Engineer: The target is a bacterial DNA polymerase beta domain protein region.

Target sequence: MKREQIVQILRQYKHEVEKEHGISKMGIFGSVARNESTQASDIDVFVEMIKPDLFALAGIKNDLESKFKKSVDVVLYGKYTNNFLKQRIDRDALYV

Starting minibinder sequence: SERDRRIVAKAEFALKQARAQGYEGSDNPKDRRTFRKMERLHRRLLKKPSPKILLELVDAFLDRAEEEAEEAEQQ

Backbone model:
């Protein structure tokens, strides 16, 4: 699955669930965003929520794994995200 | 049991979020203390899966995240 296909699916998913989960931002980062992924690579997704909810975030992970039929790492993102994660995400981020 | 596996999986997902935030090796002692508390709760959870301990583990992370957001708003 190409990067552009992943972005398209993710954009539609965000539109479907953003009100239910209070999603303000969502996107990909990591090797998929850099176009360096392999068949074994996880899809790295970041999610900003108006109010953080780890159970909702786990549900998002499950939904996306079903849609992509591939391992998805979903991480919480926001203005309070520390420099370690923020630098990793911001370097490669592709927003949907 | 299936319920027990789901409890453990949710705790491990929460620890993964804390590690992704860099809490384990953070320069901020509040982040490091939160991560150590979550690890202790996880070890207890592995011995005896419990929804109560899971909620305590998840709340430790979310309380720290909310605290960080409040601190950022004051700057």
């Amino acid at each position: 699955m190409k990067r552009e296909q992943i972005v398209q699916i993710l954009r539609q998913y965000k539109h479907e669930v953003e009100k239910e989960h209070g999603i303000s931002k969502m996107g990909i980062f990591g090797s998929v965003a850099r176009n360096e992924s392999t068949q074994a690579s996880d899809i790295d997704v970041f999610v900003e929520m108006i109010k953080p909810d780890l159970f909702a975030l786990a549900g998002i992970k499950n939904d996306l794994e079903s849609k992509f039929k591939k391992s998805v790492d979903v991480v919480l993102y926001g203005k309070y995200t520390n420099n370690f994660l923020k630098q990793r995400i911001d370097r490669d981020a592709l927003y949907v | 049991s299936e319920r027990d596996r789901r409890i453990v999986a949710k705790a491990e997902f929460a620890l993964k979020q804390a590690r992704a935030q860099g809490y384990e090796g953070s320069d901020n002692p509040k982040d490091r203390r939160t991560f150590r508390k979550m690890e202790r709760l996880h070890r207890r959870l592995l011995k005896k899966p419990s929804p109560k301990i899971l909620l305590e583990l998840v709340d430790a992370f979310l309380d720290r995240a909310e605290e960080e957001a409040e601190e950022a708003e004051q700057q």

Analyst: All structures and outcomes here come from comparing computed predictions, not from measurement.

Engineer: What happens with Arg19 to Leu and Tyr23 to Thr in the binder?

Analyst: The pair underperforms the starting design in silico. Neither Arg19 in helix 1 nor Tyr23 in the following loop has a stable contact with the target, and the variant cannot be placed reliably, so contacts don't explain the loss.

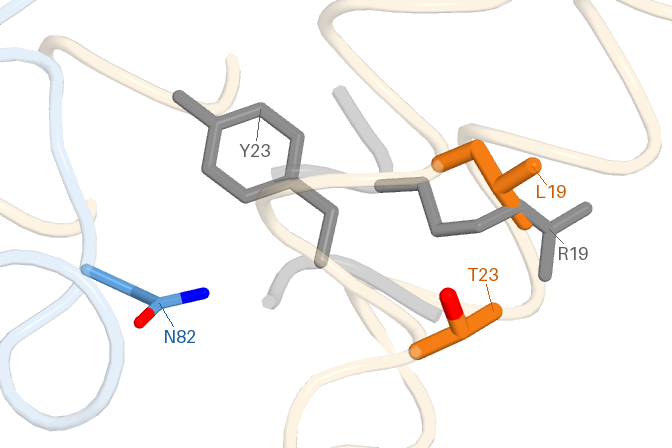
Arg19 to Leu and Tyr23 to Thr with target Asn82, showing old side chains in gray, new ones in orange and target residues in blue. These views use one predicted model apiece and draw its polar contacts as dashes; the text goes by what most predictions agree on, which may be fewer bonds.

Engineer: And Gln17 to Ile with Gln21 to Asn, both in helix 1?

Analyst: That is predicted to diminish binding. Gln17 lies against target Leu54 and Leu57 and hydrogen-bonds to the target backbone at Val74 and Leu76, while Gln21 meets target Thr81 and Asn82. Isoleucine's side chain cannot form hydrogen bonds, which may matter, but the variant's placement is uncertain and either mutation could be responsible.

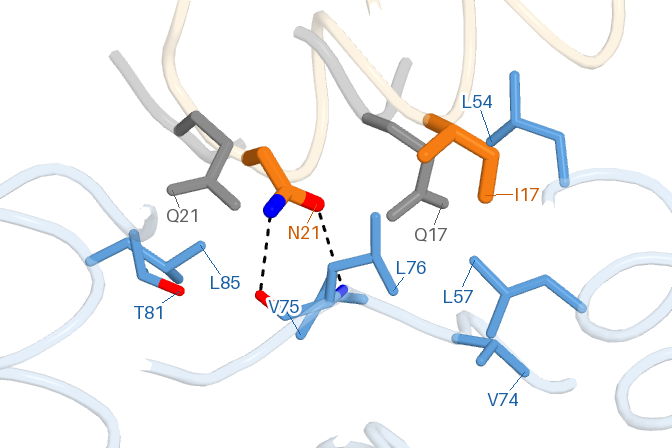
Gln17 to Ile and Gln21 to Asn, with target residues including Leu54, Val74, Leu76 and Thr81.

Engineer: What about reversing a charge in helix 3, Glu73 to Lys?

Analyst: Predicted binding is about the same. The salt bridge to target Lys79 disappears and the lysine finds no lasting partner, suggesting that this ion pair contributes little.

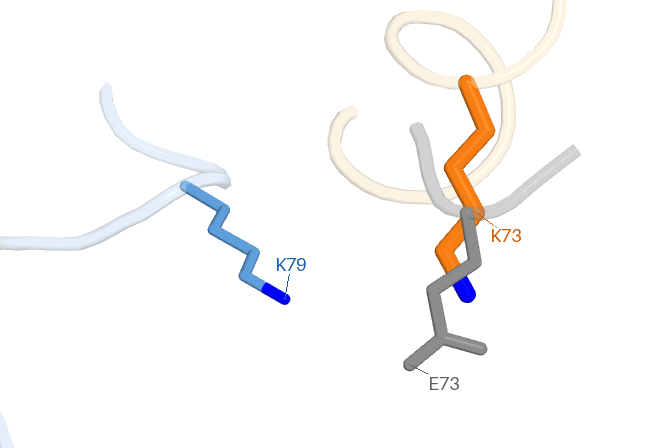
Glu73 to Lys, with target Lys79.

Engineer: How does Gln17 to Ser with Leu62 to Met fare?

Analyst: The calculation disfavors it. Serine is probably too short to reproduce glutamine's bonds to the target backbone. However, Leu62 in helix 3 also has contacts to lose, with target Pro52 and Leu54, and there is no dependable model of the new complex to tell the effects apart.

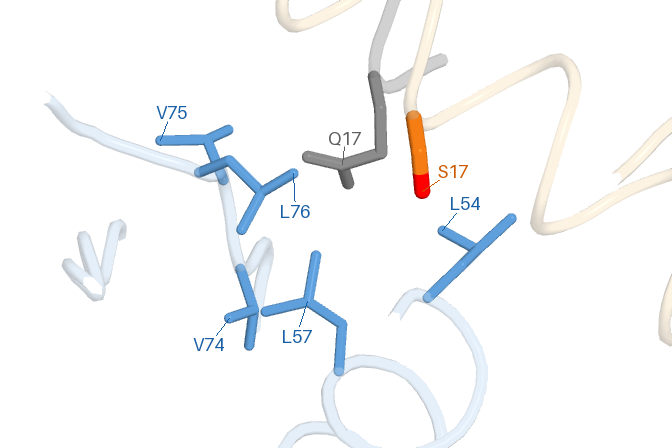
Gln17 to Ser, with target Leu54, Leu57, Val74, Val75 and Leu76.

Engineer: What does Ala69 to Leu do in helix 3?

Analyst: It performs much like the start in silico. Both side chains rest on target Tyr80. Binder Glu68 joins them on that ring while Glu73 loses its salt bridge to target Lys79, so the extra bulk rearranges contacts with no evident benefit.

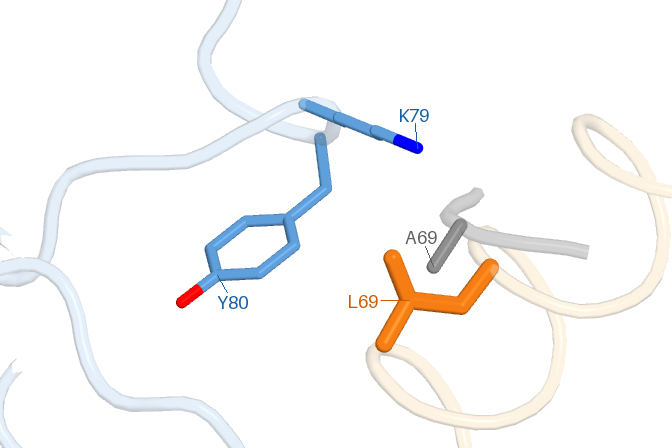
Ala69 to Leu, with target Lys79 and Tyr80.

Engineer: And the loop mutation Tyr23 to Ser?

Analyst: The calculation is indifferent to it. Neither residue engages the target consistently, so the aromatic ring appears dispensable.

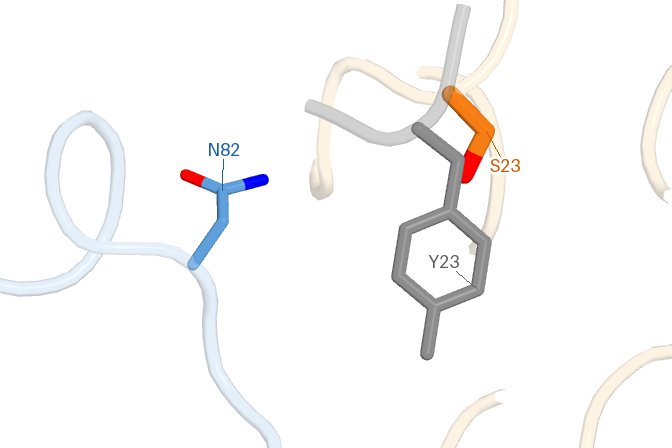
Tyr23 to Ser, with target Asn82.

Engineer: What about a larger ring in helix 1, Phe13 to Trp?

Analyst: Predicted binding hardly changes, so the starting design remains the current lead. Phe13 sits against target Leu57, Ala58 and Lys61. Tryptophan keeps these, reaches target Val74 and hydrogen-bonds to the backbone of target Leu54, but binder Val58 loses contact with that leucine. The gains and the loss may cancel.

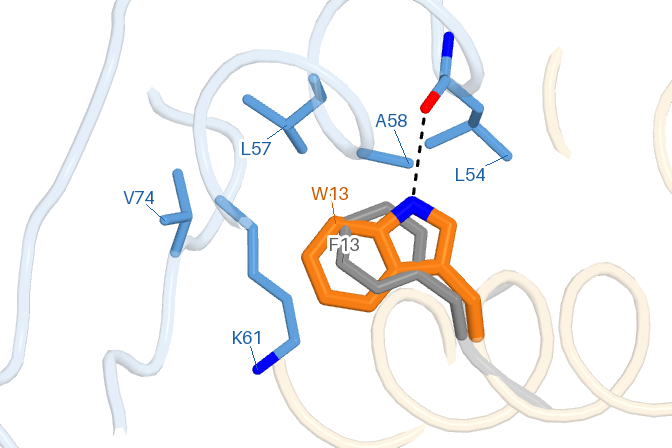
Phe13 to Trp, with target Leu54, Leu57, Ala58, Lys61 and Val74.

Engineer: How about Lys10 to Met in the same helix?

Analyst: It is predicted to boost binding greatly and becomes the current lead. Lysine touches only target Phe55, whereas methionine also covers target Leu54 and Ala58. Elsewhere, binder Phe13 gains target Val74 and binder Glu68 gains target Tyr80. A flexible, uncharged chain probably suits this hydrophobic patch because it can settle in without the cost of burying a charge.

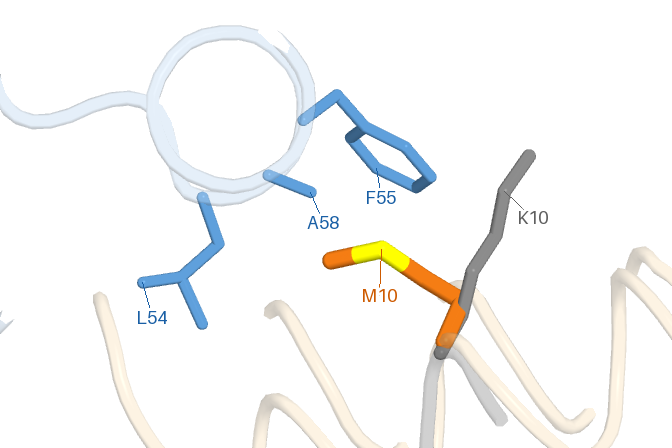
Lys10 to Met, with target Leu54, Phe55 and Ala58.

Engineer: With Met10 in place, what does Ala14 to Leu do?

Analyst: It underperforms by a wide margin in silico. This helix 1 alanine only grazes target Leu54, and leucine presses against it. Meanwhile, binder Phe13 loses target Val74, binder Gln17 loses target Leu57, and Gln21 shifts its hydrogen bond on the target backbone from Leu76 to Asn82. The larger side chain seems to push the helix out of position.

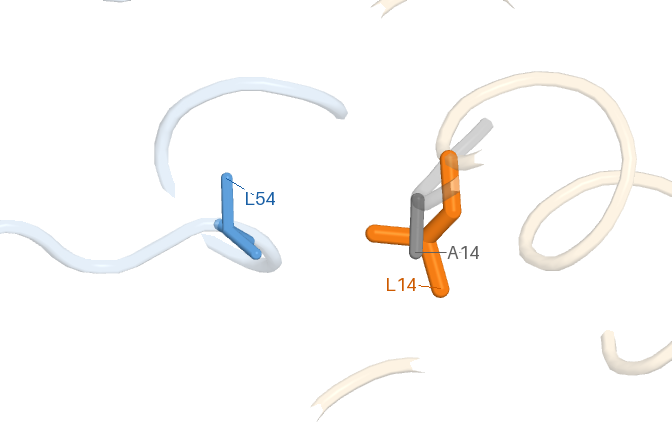
Ala14 to Leu, with target Leu54.

Engineer: And the same substitution in helix 3, Ala65 to Leu?

Analyst: The calculation favors it, and Leu65 joins Met10 in the current lead. Both alanine and leucine contact target Tyr80, but leucine presumably covers more of the ring with nonpolar surface. The gain comes even though binder Glu68 draws away from that tyrosine.

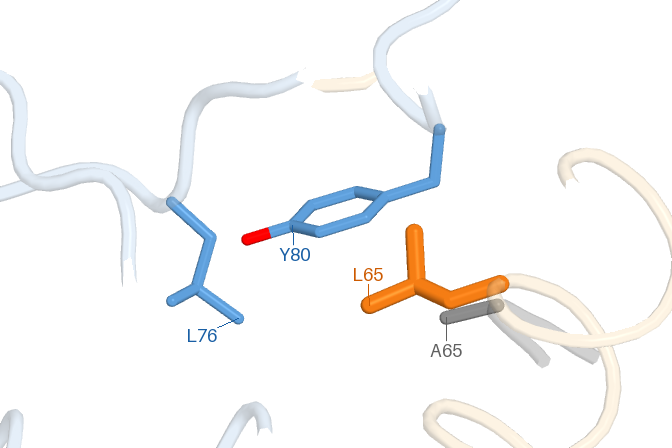
Ala65 to Leu, with target Leu76 and Tyr80.

Engineer: What follows from Met10 to Ile together with Leu65 to Ala?

Analyst: Predicted binding falls sharply. Isoleucine keeps target Phe55 but misses Leu54 and Ala58 beside it, and alanine hardly reaches target Tyr80. Binder Phe13 and Gln17 also lose packing, and binder Lys16 comes near the like charge of target Lys61. Undoing Leu65 probably costs something, and the shorter, branched isoleucine may add to that.

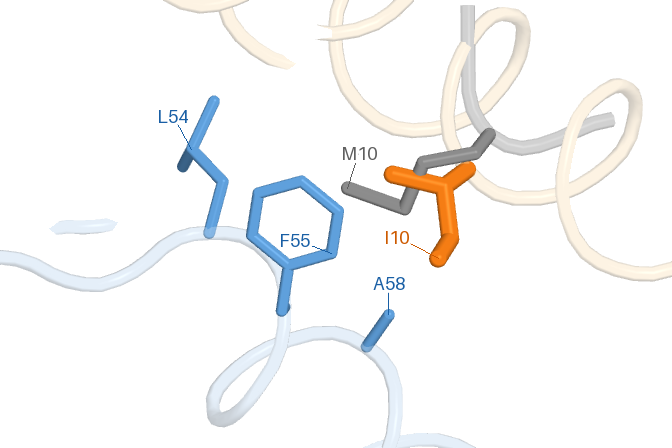
Met10 to Ile, with target Leu54, Phe55 and Ala58.

Engineer: What about Met10 to Phe alone?

Analyst: It is disfavored by the calculation. Phenylalanine meets target Leu54, Phe55 and Ala58 just as methionine does, but the binder's own Leu54 and Val58 lose their hold on target Phe55. The rigid ring may crowd helix 3 away from a residue that both helices share.

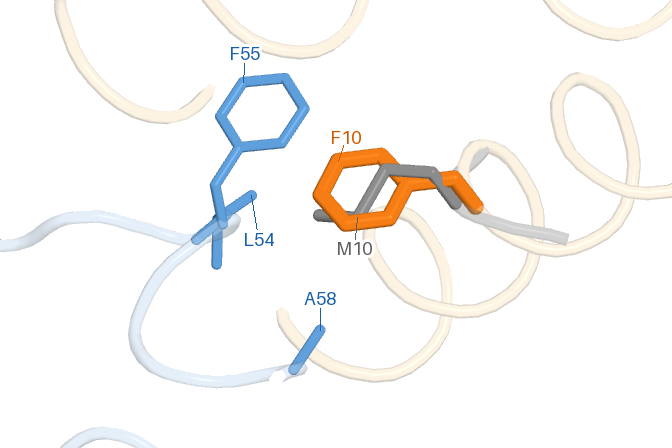
Met10 to Phe, with target Leu54, Phe55 and Ala58.

Engineer: And Met10 to Val with Leu54 to Tyr in the binder's helix 3?

Analyst: That variant underperforms severely in silico. Valine falls short of target Ala58, and although tyrosine stays on target Phe55, binder Leu55 comes off it. Binder Phe13 and Gln17 lose target Val74 and Leu54, respectively. Too little reach at position 10 and too much bulk at 54 are both plausible causes.

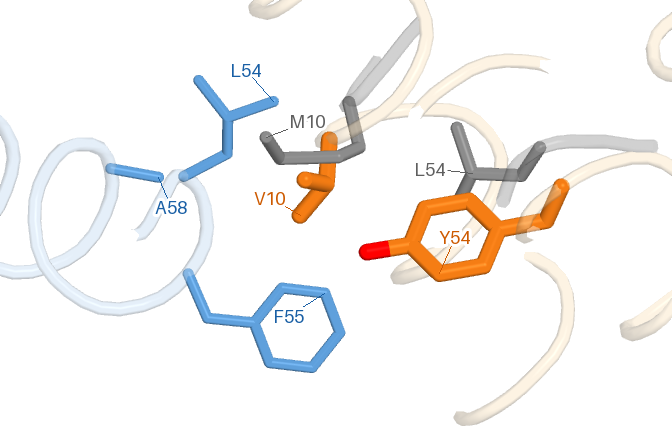
Binder Met10 to Val and Leu54 to Tyr, with target Leu54, Phe55 and Ala58.

Engineer: How does Leu55 to Met compare, one residue along?

Analyst: It is level with the current lead in silico, and leucine stays. Either side chain leans on target Phe55, so this position seems to tolerate another hydrophobic residue of similar size.

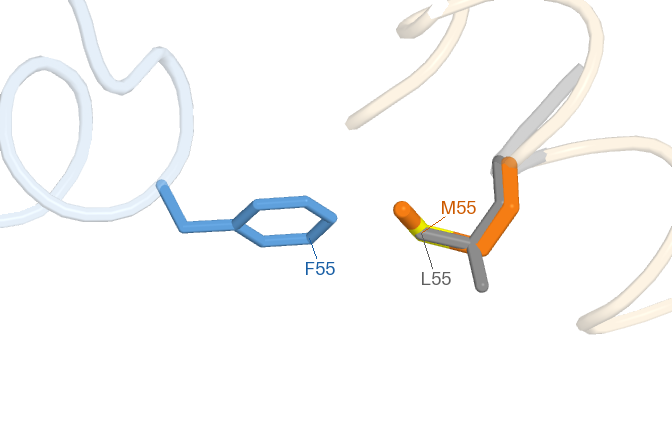
Leu55 to Met, with target Phe55.

Engineer: What about Phe13 to Lys plus Glu68 to Lys?

Analyst: Together they are predicted to diminish binding. Lys13 retains target Lys61 and hydrogen-bonds to target Asn62, but gives up the target's Leu57, Ala58 and Val74. In helix 3, Lys68 lies against target Tyr80, which glutamate only brushes. Losing the ring's hydrophobic cover is the likelier cause, though it isn't isolated.

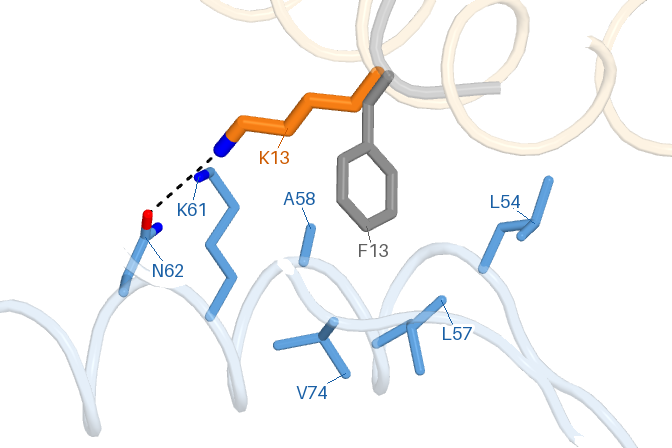
Phe13 to Lys, with target residues including Leu57, Ala58, Lys61, Asn62 and Val74.

Engineer: And Ala20 to Met plus Glu68 to Ala?

Analyst: This variant outperforms the current lead in silico, and both mutations carry forward. Met20 in helix 1 offers a longer nonpolar chain to target Val75, which alanine already touches, and Ala68 settles onto target Tyr80. Binder Gln21 also gains that tyrosine, and Glu73 forms its salt bridge with target Lys79. Closer packing at either site could explain the gain.

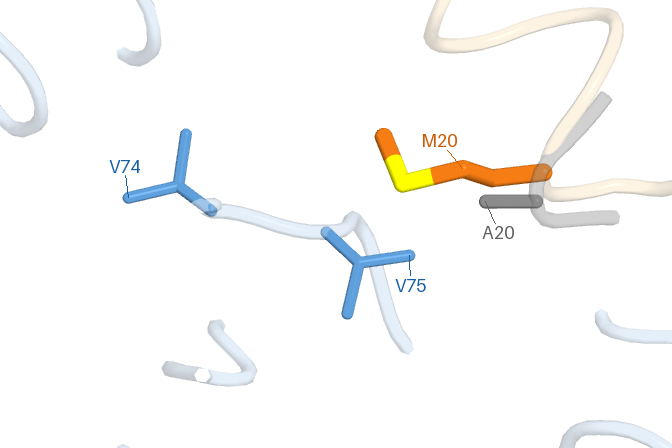
Ala20 to Met, with target Val74 and Val75.

Engineer: What does Ala69 to Glu change?

Analyst: Very little in predicted binding, so it is not kept. Alanine rests on target Tyr80, while glutamate only skims that ring and target Lys79. Placing an opposite charge near the lysine yields no salt bridge here.

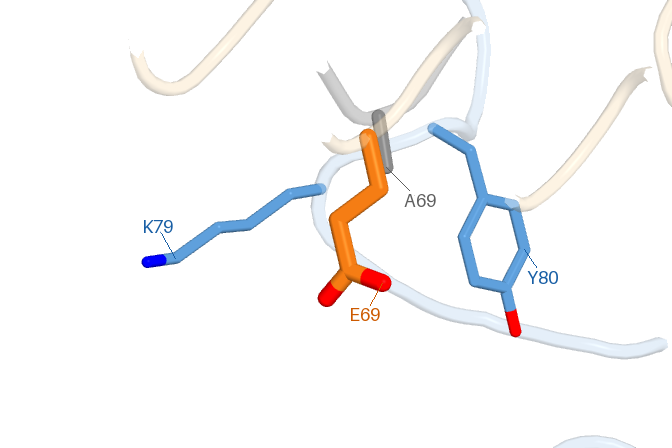
Ala69 to Glu, with target Lys79 and Tyr80.

Engineer: How about Met10 to Phe with Ala68 to Met?

Analyst: The calculation disfavors the combination. Both positions keep their partners, but binder Leu54 loses target Phe55 and binder Ala69 loses target Tyr80. Phe10 is already disfavored alone, so Met68 need not be at fault.

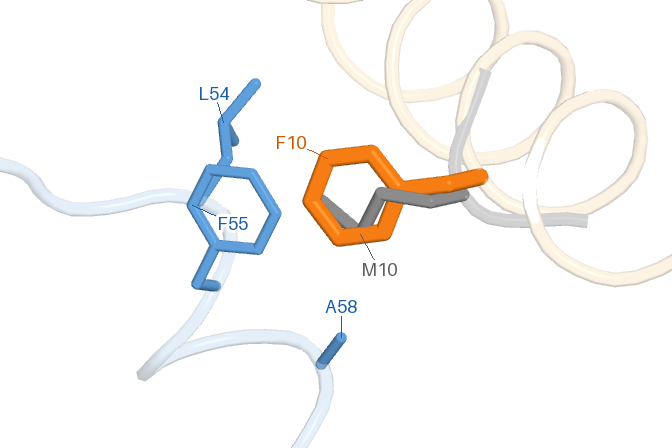
Met10 to Phe, with target Leu54, Phe55 and Ala58.

Engineer: And Phe13 to Val with Ala69 to Met?

Analyst: Binding is predicted to diminish greatly. Valine keeps only target Ala58, losing the target's Leu57, Lys61 and Val74. Met69 leaves target Tyr80 and scarcely meets Lys79, while binder Gln21 loses that tyrosine and Glu73 its salt bridge. Since other substitutions at 69 are neutral, the missing ring at 13 is the stronger suspect.

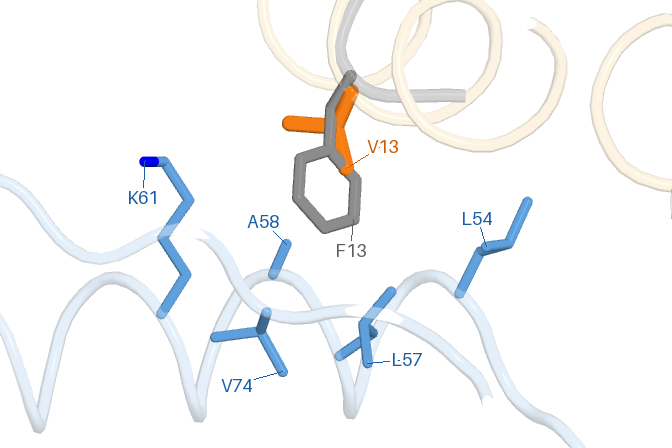
Phe13 to Val, with target Leu54, Leu57, Ala58, Lys61 and Val74.

Engineer: Which design ranks best overall?

Analyst: The one carrying Lys10 to Met, Ala20 to Met, Ala65 to Leu and Glu68 to Ala. It far outperforms the start in silico, and its interface is predicted with confidence.

Its sequence: SERDRRIVAMAEFALKQARMQGYEGSDNPKDRRTFRKMERLHRRLLKKPSPKILLELVDAFLDRLEEAAEEAEQQ

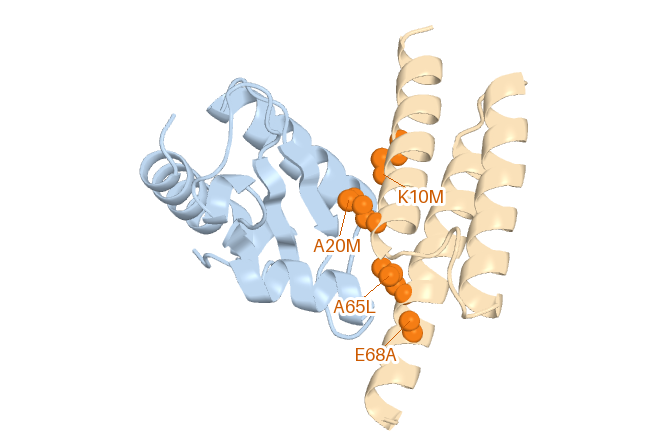
The whole final complex, with the target pale blue, the binder pale orange and side chains that differ from the start as orange spheres.

Engineer: So what does this target want from a binder?

Analyst: The predictions favor well-fitted hydrophobic cover over target Leu54, Phe55, Leu57 and Ala58. In the binder's helix 1, that means flexible methionine at 10, an aromatic ring at 13, either phenylalanine or tryptophan, and small alanine at 14. From helix 3, binder Leu54, Leu55 and Val58 surround target Phe55, while binder Phe61 and Leu62 extend the cover to target Leu76 and Pro52.

The best design also keeps polar contacts: binder Gln17 and Gln21 hydrogen-bond to the target backbone, and binder Lys16 pairs with target Asp73, although none is varied alone. Around target Tyr80 and Val75, the calculation favors leucine at binder position 65 and, as a pair, Met20 and Ala68. Binder positions 23, 69 and 73 appear tolerant of the single mutations made there.

The predictions argue against bulk at binder position 14 and against lysine or phenylalanine at 10. With less certainty, because the evidence comes from paired mutations, they also disfavor short branched residues at 10, removing the ring at 13 and replacing Gln17. A larger side chain seems to help only where it covers nonpolar surface without dislodging the important contacts around it.